The starting design is an 82-residue minibinder that sets its first helix and first strand against the carboxylesterase YbfK.

Target sequence: MLLFCPGLICDARTFAPQTAAFPDSRAINAYGLVDSLQDMARIVIDTADREGAERFDVFGHSMGGRVALEVYRLAPERVRRLALVSTGVHSPREGEPASRAALQQVGYDKGFTALVDQWLPPMVAEPNRDKAELYEPMRQMCLEAGQDVFDANVRALLGRPEVESLLPQIDCPVLVMTGELDAWASPAQHEAIAAVIPNSELVIVPGAGHMLPLEAPGEVNAAIANWLSRPVRD

Starting binder: MTAADIHRLARLLRQLDPGLEVRMTIRSSGARLYARLGRAVYVARLEPGGIVVTPERDPDADPADRERIARALAAALERLRR

This is the structural model for those sequences.
Amino acid sequence: MLLFCPGLICDARTFAPQTAAFPDSRAINAYGLVDSLQDMARIVIDTADREGAERFDVFGHSMGGRVALEVYRLAPERVRRLALVSTGVHSPREGEPASRAALQQVGYDKGFTALVDQWLPPMVAEPNRDKAELYEPMRQMCLEAGQDVFDANVRALLGRPEVESLLPQIDCPVLVMTGELDAWASPAQHEAIAAVIPNSELVIVPGAGHMLPLEAPGEVNAAIANWLSRPVRD
Amino acid sequence: MTAADIHRLARLLRQLDPGLEVRMTIRSSGARLYARLGRAVYVARLEPGGIVVTPERDPDADPADRERIARALAAALERLRR
């Protein structure tokens, strides 16, 4: 079974092209108001338990990539393969709390729609912002999460544990993937992640931004098919 | 041919010969696949005219290992064209 972990104010709709292509998969629909990555990781493990999946593959996008790393930390023997997609491994940077608080304040001052309309466009590659059939469903998904979910997700991200020291210890097959045009989770950051994980493959997707599973579903699905073909322990 | 074909090539090689160590990378500079057995290595590169396969030069590589990788690559490339 393959489990997909969504990012900040996203849900299972992020992975609709992937769940359609891979029938033995589930996307985590929501973390709700859970405000720690560790408790989000327990939601993923609980989902695997309900599905009867003693061992599973986990694919994390954005914040969901950090959730997937916490799943590996909690239960490394249960993770067959790990995918770290459009994500990061660094501890909170000096200006990060202030930048996230400023964006939260846009929601308090001008409403959550204003927050999303400031936050989302930079995450999508410029040609893809103009495709209403692609962009509008992304926007609607984020709007439906609401300010309280955004705030809980920010608390989870700002409270994240150190994880860079875990990376050399990961011995399962790992996919490290991002969009070429991702300004937040850059190609250079993913090259650095792949370089320290012993059993990794790196994929930089041309012409895609941060919303990679929706912006480049063909390329992402091809990468998943290859990643699932990689030999596992036992 | 596209970067998706490098992913398919990796899958096909693993199916055809599970004993090979297969790894791939896709960067803005190009898409590559490495197939290894012992010291023997072949590199497949995605180029405008298709996938180009070349052995790495290593005088200590076992010729039998090279031949085994070459057979798997030939079979995988044949299936890729279907």

Each statement about binding rests on a computed assessment of the interface, and the structures too are modelled rather than measured.

On the binder's helix, His7 and Arg11 lie against a target helix around Asn226, while Arg14 forms a salt bridge with target Glu201. The binder's strand, from Arg23 to Arg27, runs beside a target strand. Binder Ile26 makes backbone hydrogen bonds with target Leu202 and Ile204, and binder Arg27 forms a salt bridge with target Glu191. Each design is compared with its parent, the best design so far, and swaps always refer to binder residues.

## Design 1: His7Ala

His7Ala leaves predicted binding about the same. Histidine touches target Val203, Ala222, Ala223 and Asn226, whereas alanine reaches only Ala222. Nearby, binder Arg11 loses contact with target Asn226, but binder Arg14 gains a hydrogen bond to that residue's backbone and settles against target Ser229. These gains may offset the losses. The parent stays unchanged.

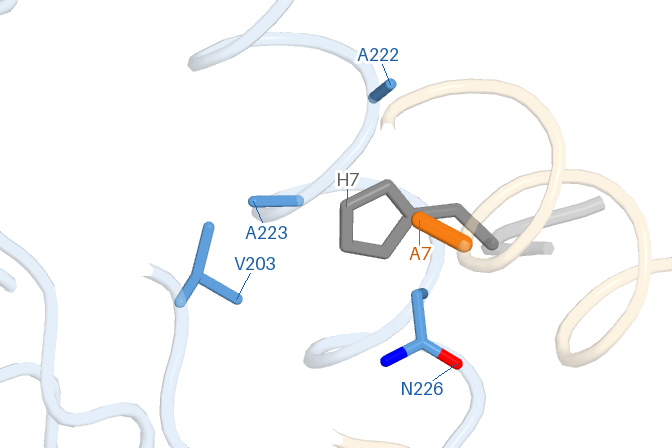
His7Ala, with the old side chain in gray, the new one in orange, and target Val203, Ala222, Ala223 and Asn226 in blue. In every panel, a dashed line is a polar contact in that particular model; some don't hold up in repeat predictions, and the text doesn't count them.

## Design 2: His7Phe + Arg11Phe

With His7Phe + Arg11Phe, the design is predicted to bind far more weakly. The original pair covers the target helix from Ala222 to Ser229, and the variant cannot be placed reliably. Two rigid aromatic rings may fit poorly between the helices, though neither swap can be blamed separately.

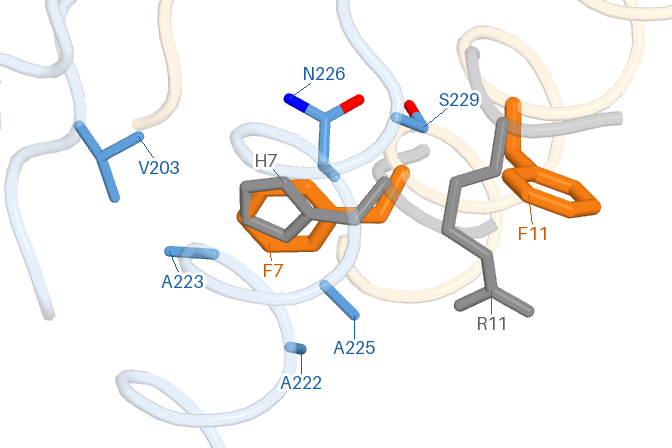
His7Phe + Arg11Phe beside target Val203, Ala222, Ala223, Ala225, Asn226 and Ser229.

## Design 3: Ala4Gln

Ala4Gln is predicted to stabilize the complex greatly. Alanine, near the start of the binder's helix, only grazes target Ala222. The longer glutamine rests against both Ala222 and Glu219, plausibly extending the interface with a polar group suited to an acidic neighbour. Binder Arg14 also gains a hydrogen bond to the backbone of target Asn226 and packing against Ser229. This design becomes the parent.

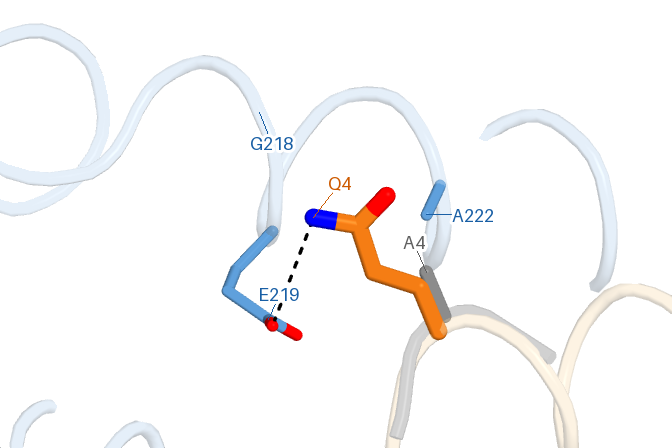
Ala4Gln with target Gly218, Glu219 and Ala222.

## Design 4: Met24Val

Met24Val makes predicted binding much weaker. In the parent, this strand methionine hydrogen-bonds through its backbone to target Glu201 and lies against Glu201, Val203 and Asn226. The valine variant has no dependable modelled position. Its shorter side chain may give up that packing with nothing in this design to compensate.

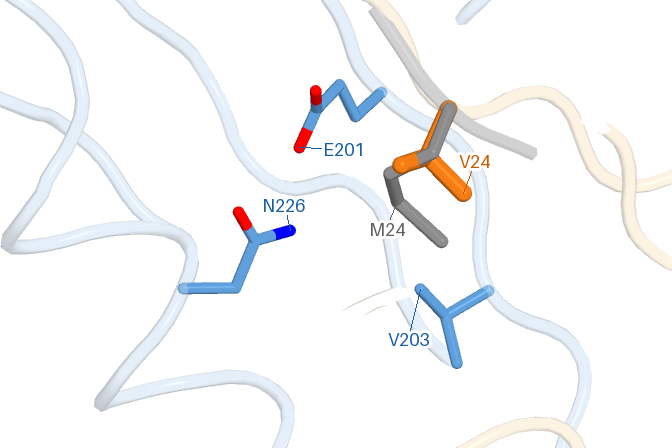
Met24Val laid onto the parent's pose, near target Glu201, Val203 and Asn226.

## Design 5: Ile26Gly

Ile26Gly is predicted to destabilize the complex severely. Isoleucine pairs its backbone with target Leu202 and Ile204 and covers Val203 with its side chain. With glycine, no clear binding arrangement emerges. Glycine can still make backbone hydrogen bonds, so the likely costs are lost hydrophobic contact and a floppier strand.

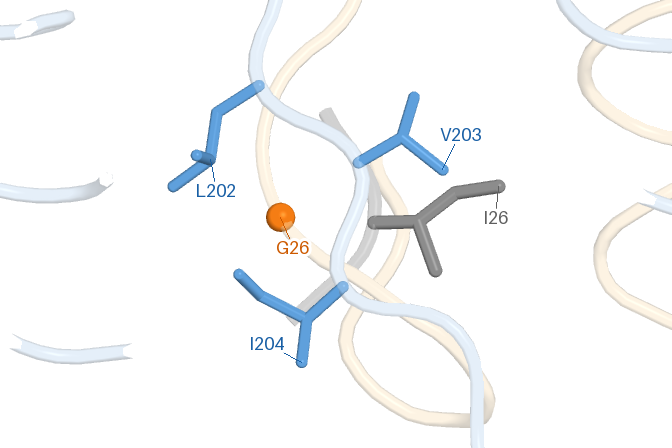
Ile26Gly overlaid on the parent's pose, alongside target Leu202, Val203 and Ile204.

## Design 6: Arg14Thr + Thr25Phe

Predicted binding is far weaker with Arg14Thr + Thr25Phe. Although close to the like charge of target Arg230, binder Arg14 bridges to target Glu201 and hydrogen-bonds to Asn226 and Ser229. Binder Thr25 bonds to the backbone of target Leu202. The variant's placement is uncertain. A short, neutral threonine probably cannot sustain the arginine's network, but the paired swaps leave that cost unisolated.

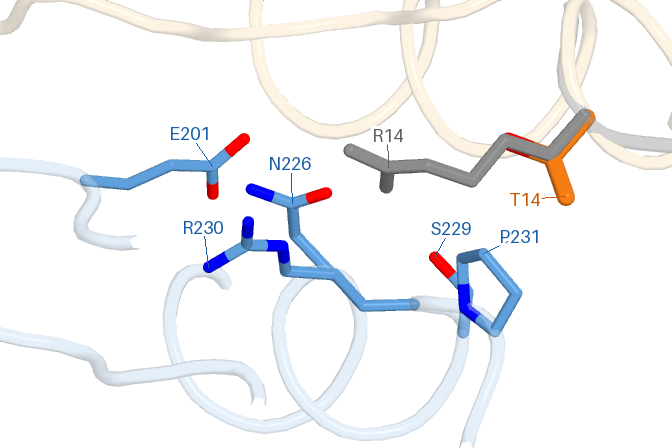
The Arg14Thr swap on the parent's pose, with target Glu201, Asn226, Ser229 and Arg230.

## Design 7: His7Ala

His7Ala, now on the parent carrying Gln4, is predicted to bind more weakly. Here histidine adds a hydrogen bond with target Asn226 to its packing, while alanine only brushes Ala222 and Asn226. Binder Thr25 also trades its hydrogen bond to target Leu202 for simple packing. The same swap is neutral in design 1, perhaps because histidine has less to lose there.

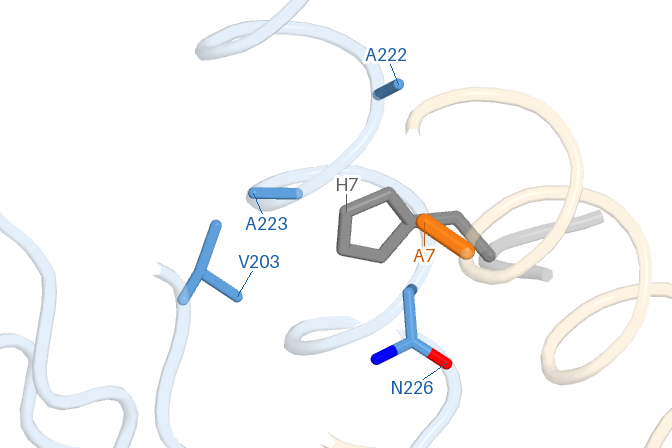
His7Ala facing target Val203, Ala222, Ala223 and Asn226.

## Design 8: Thr25Lys

Thr25Lys sharply weakens predicted binding. Threonine hydrogen-bonds to the backbone of target Leu202, and the lysine variant yields no trustworthy complex. A flexible, charged side chain may suit this strand position poorly, especially between the binder's positive Arg23 and Arg27.

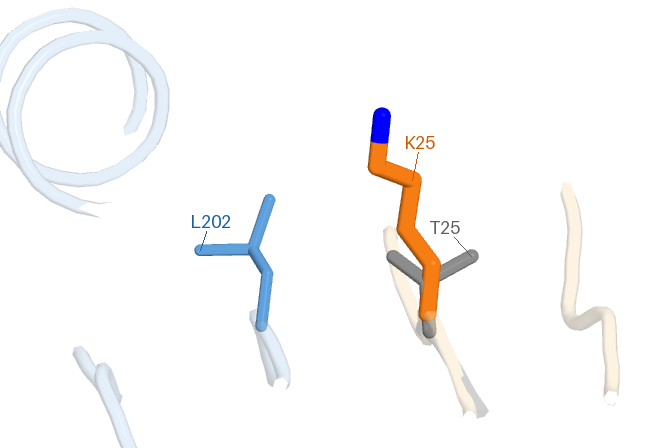
Thr25Lys next to target Leu202.

## Design 9: Arg11Thr

The Arg11Thr design is predicted to bind much more weakly. Arginine lies across target Ala225, Asn226 and Ser229 without forming a salt bridge, which suggests that its role is packing. The variant cannot be positioned with confidence. Threonine is small, polar and a poor helix former, and may offer too little nonpolar surface.

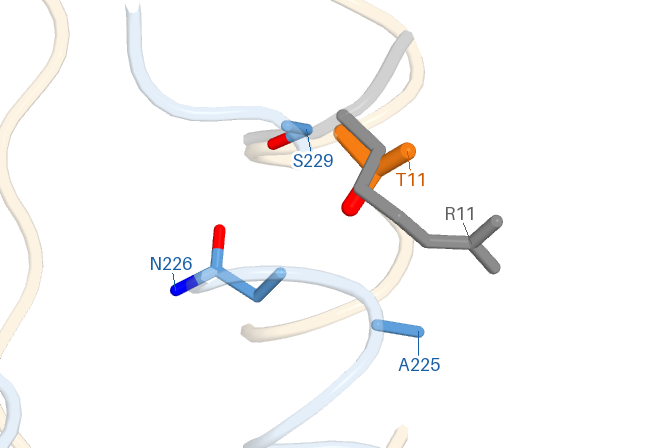
Arg11Thr opposite target Ala225, Asn226 and Ser229.

## Design 10: Met24His

Met24His is predicted to destabilize the complex strongly. Flexible methionine fits against target Glu201, Val203 and Asn226, where a rigid, polar ring may be hard to accommodate. The variant has no reliable contacts with which to check that idea.

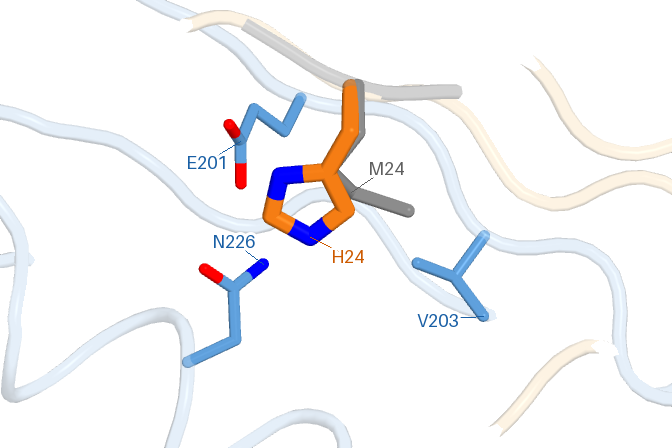
Met24His laid onto the parent's pose, among target Glu201, Val203 and Asn226.

## Design 11: Met24Val + Thr25Phe

With Met24Val + Thr25Phe, the design is predicted to bind more tightly. Valine gives up methionine's packing but keeps the hydrogen bond to target Glu201 and adds a backbone-to-backbone bond with Leu202. Phenylalanine replaces threonine's hydrogen bond with packing against that same leucine. Binder Gln4 loses its contact with target Glu219.

Met24Val alone is strongly unfavorable on this same parent, so adding Phe25 reverses its outcome. The ring may hold the strand where it pairs more fully with the target, although Thr25Phe is untested alone. Both swaps pass into the new parent.

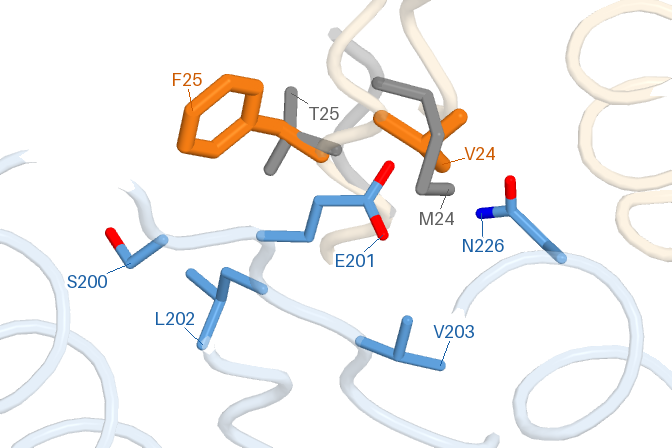
Met24Val + Thr25Phe with target Ser200, Glu201, Leu202, Val203 and Asn226.

## Design 12: His7Arg

After His7Arg, predicted binding is far weaker. Histidine nestles against target Ala222 and Ala223 and hydrogen-bonds to Asn226, whereas the arginine variant finds no convincing placement. A long, charged side chain is probably difficult to house in this compact, partly nonpolar site.

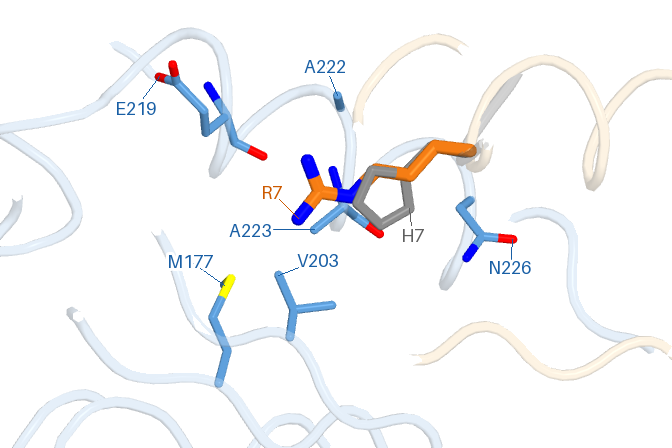
His7Arg on the parent's pose, near target Val203, Glu219, Ala222, Ala223 and Asn226.

## Design 13: Ala10Met + Val24Asn

Ala10Met + Val24Asn is predicted to destabilize the complex greatly. Alanine on the binder's helix just reaches target Asn226, and valine makes backbone bonds to target Glu201 and Leu202. How the variant would sit is unresolved. Methionine could crowd the interface, and asparagine favors strands less than valine does, so either or both may be responsible.

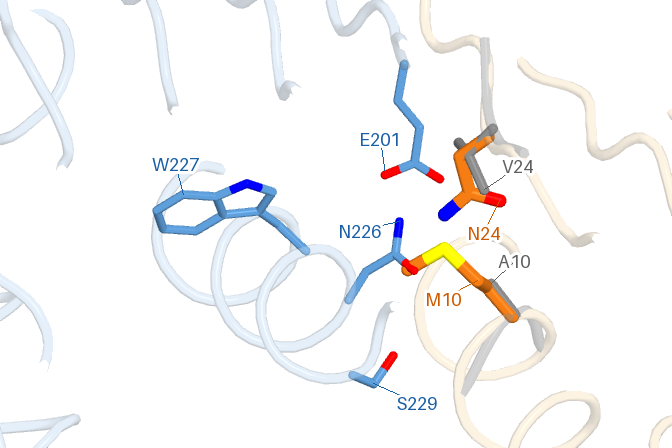
Ala10Met + Val24Asn overlaid on the parent's pose, with target Glu201, Asn226, Trp227 and Ser229.

## Design 14: Arg23Asn

Arg23Asn gives much weaker predicted binding. Arginine, on the binder's strand, hydrogen-bonds to the backbone of target Ser200. Asparagine makes only glancing contact with target Asn199, Ser200, Glu201 and Arg230. Losing arginine's reach apparently outweighs any relief from removing a positive charge near target Arg230.

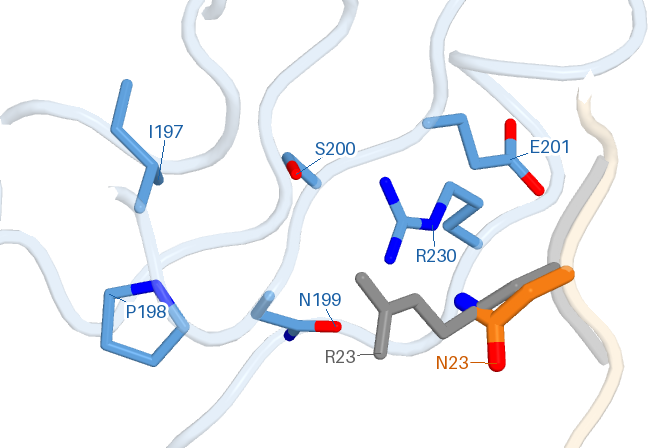
Arg23Asn beside target Pro198, Asn199, Ser200, Glu201 and Arg230.

## Design 15: Arg11Ile

Predicted binding is stronger with Arg11Ile. Isoleucine touches the same target residues as arginine, Ala225, Asn226 and Ser229, so the contacts alone do not explain the gain. It may cover them with a compact hydrophobic surface, larger than threonine's and less mobile than arginine's. The swap is kept.

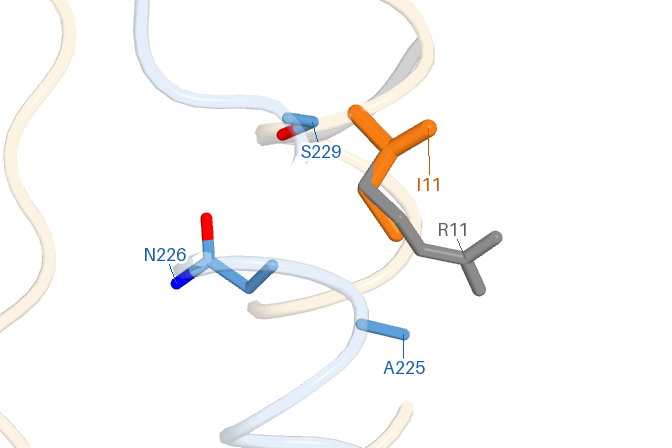
Arg11Ile against target Ala225, Asn226 and Ser229.

## What the predictions favor

Design 15 is the best overall. It carries Ala4Gln + Arg11Ile + Met24Val + Thr25Phe and is predicted to bind far more tightly than the start, with a confidently modelled interface.

Final binder: MTAQDIHRLAILLRQLDPGLEVRVFIRSSGARLYARLGRAVYVARLEPGGIVVTPERDPDADPADRERIARALAAALERLRR

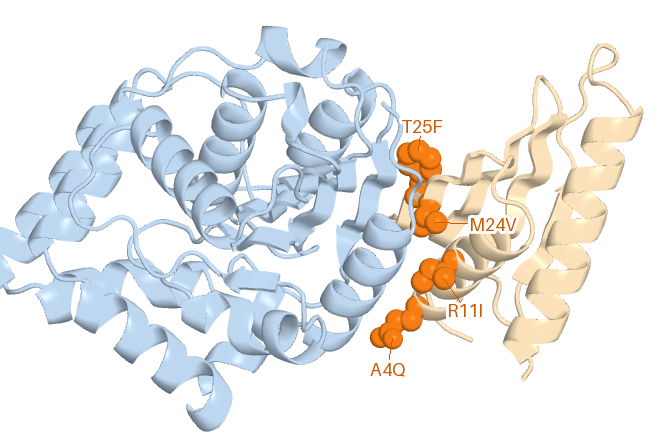
The final complex, with the target in pale blue, the binder in pale orange and the side chains that differ from the start as orange spheres.

The predictions favor a binder that engages the target's helix and strand together. On the binder's helix, they favor glutamine at position 4 to reach target Ala222, histidine at 7 to pack and hydrogen-bond at target Asn226, and hydrophobic isoleucine at 11. Binder Arg14 supplies a long, positive side chain linking target Glu201, Asn226 and Ser229.

On the binder's strand, they favor arginine at 23 to reach the target backbone, valine at 24 together with phenylalanine at 25, and a strand-forming hydrophobic residue at 26 over target Val203. Binder Arg27 retains its salt bridge to target Glu191, though no swap tests its value.

The predictions argue against arginine at binder position 7, threonine at 11, histidine at 24 and lysine at 25, and against cutting back the side chains at 23 and 26. Alanine at 7 is neutral at best, and valine at 24 is favored only with its aromatic neighbour, so those two strand positions are best chosen as a pair.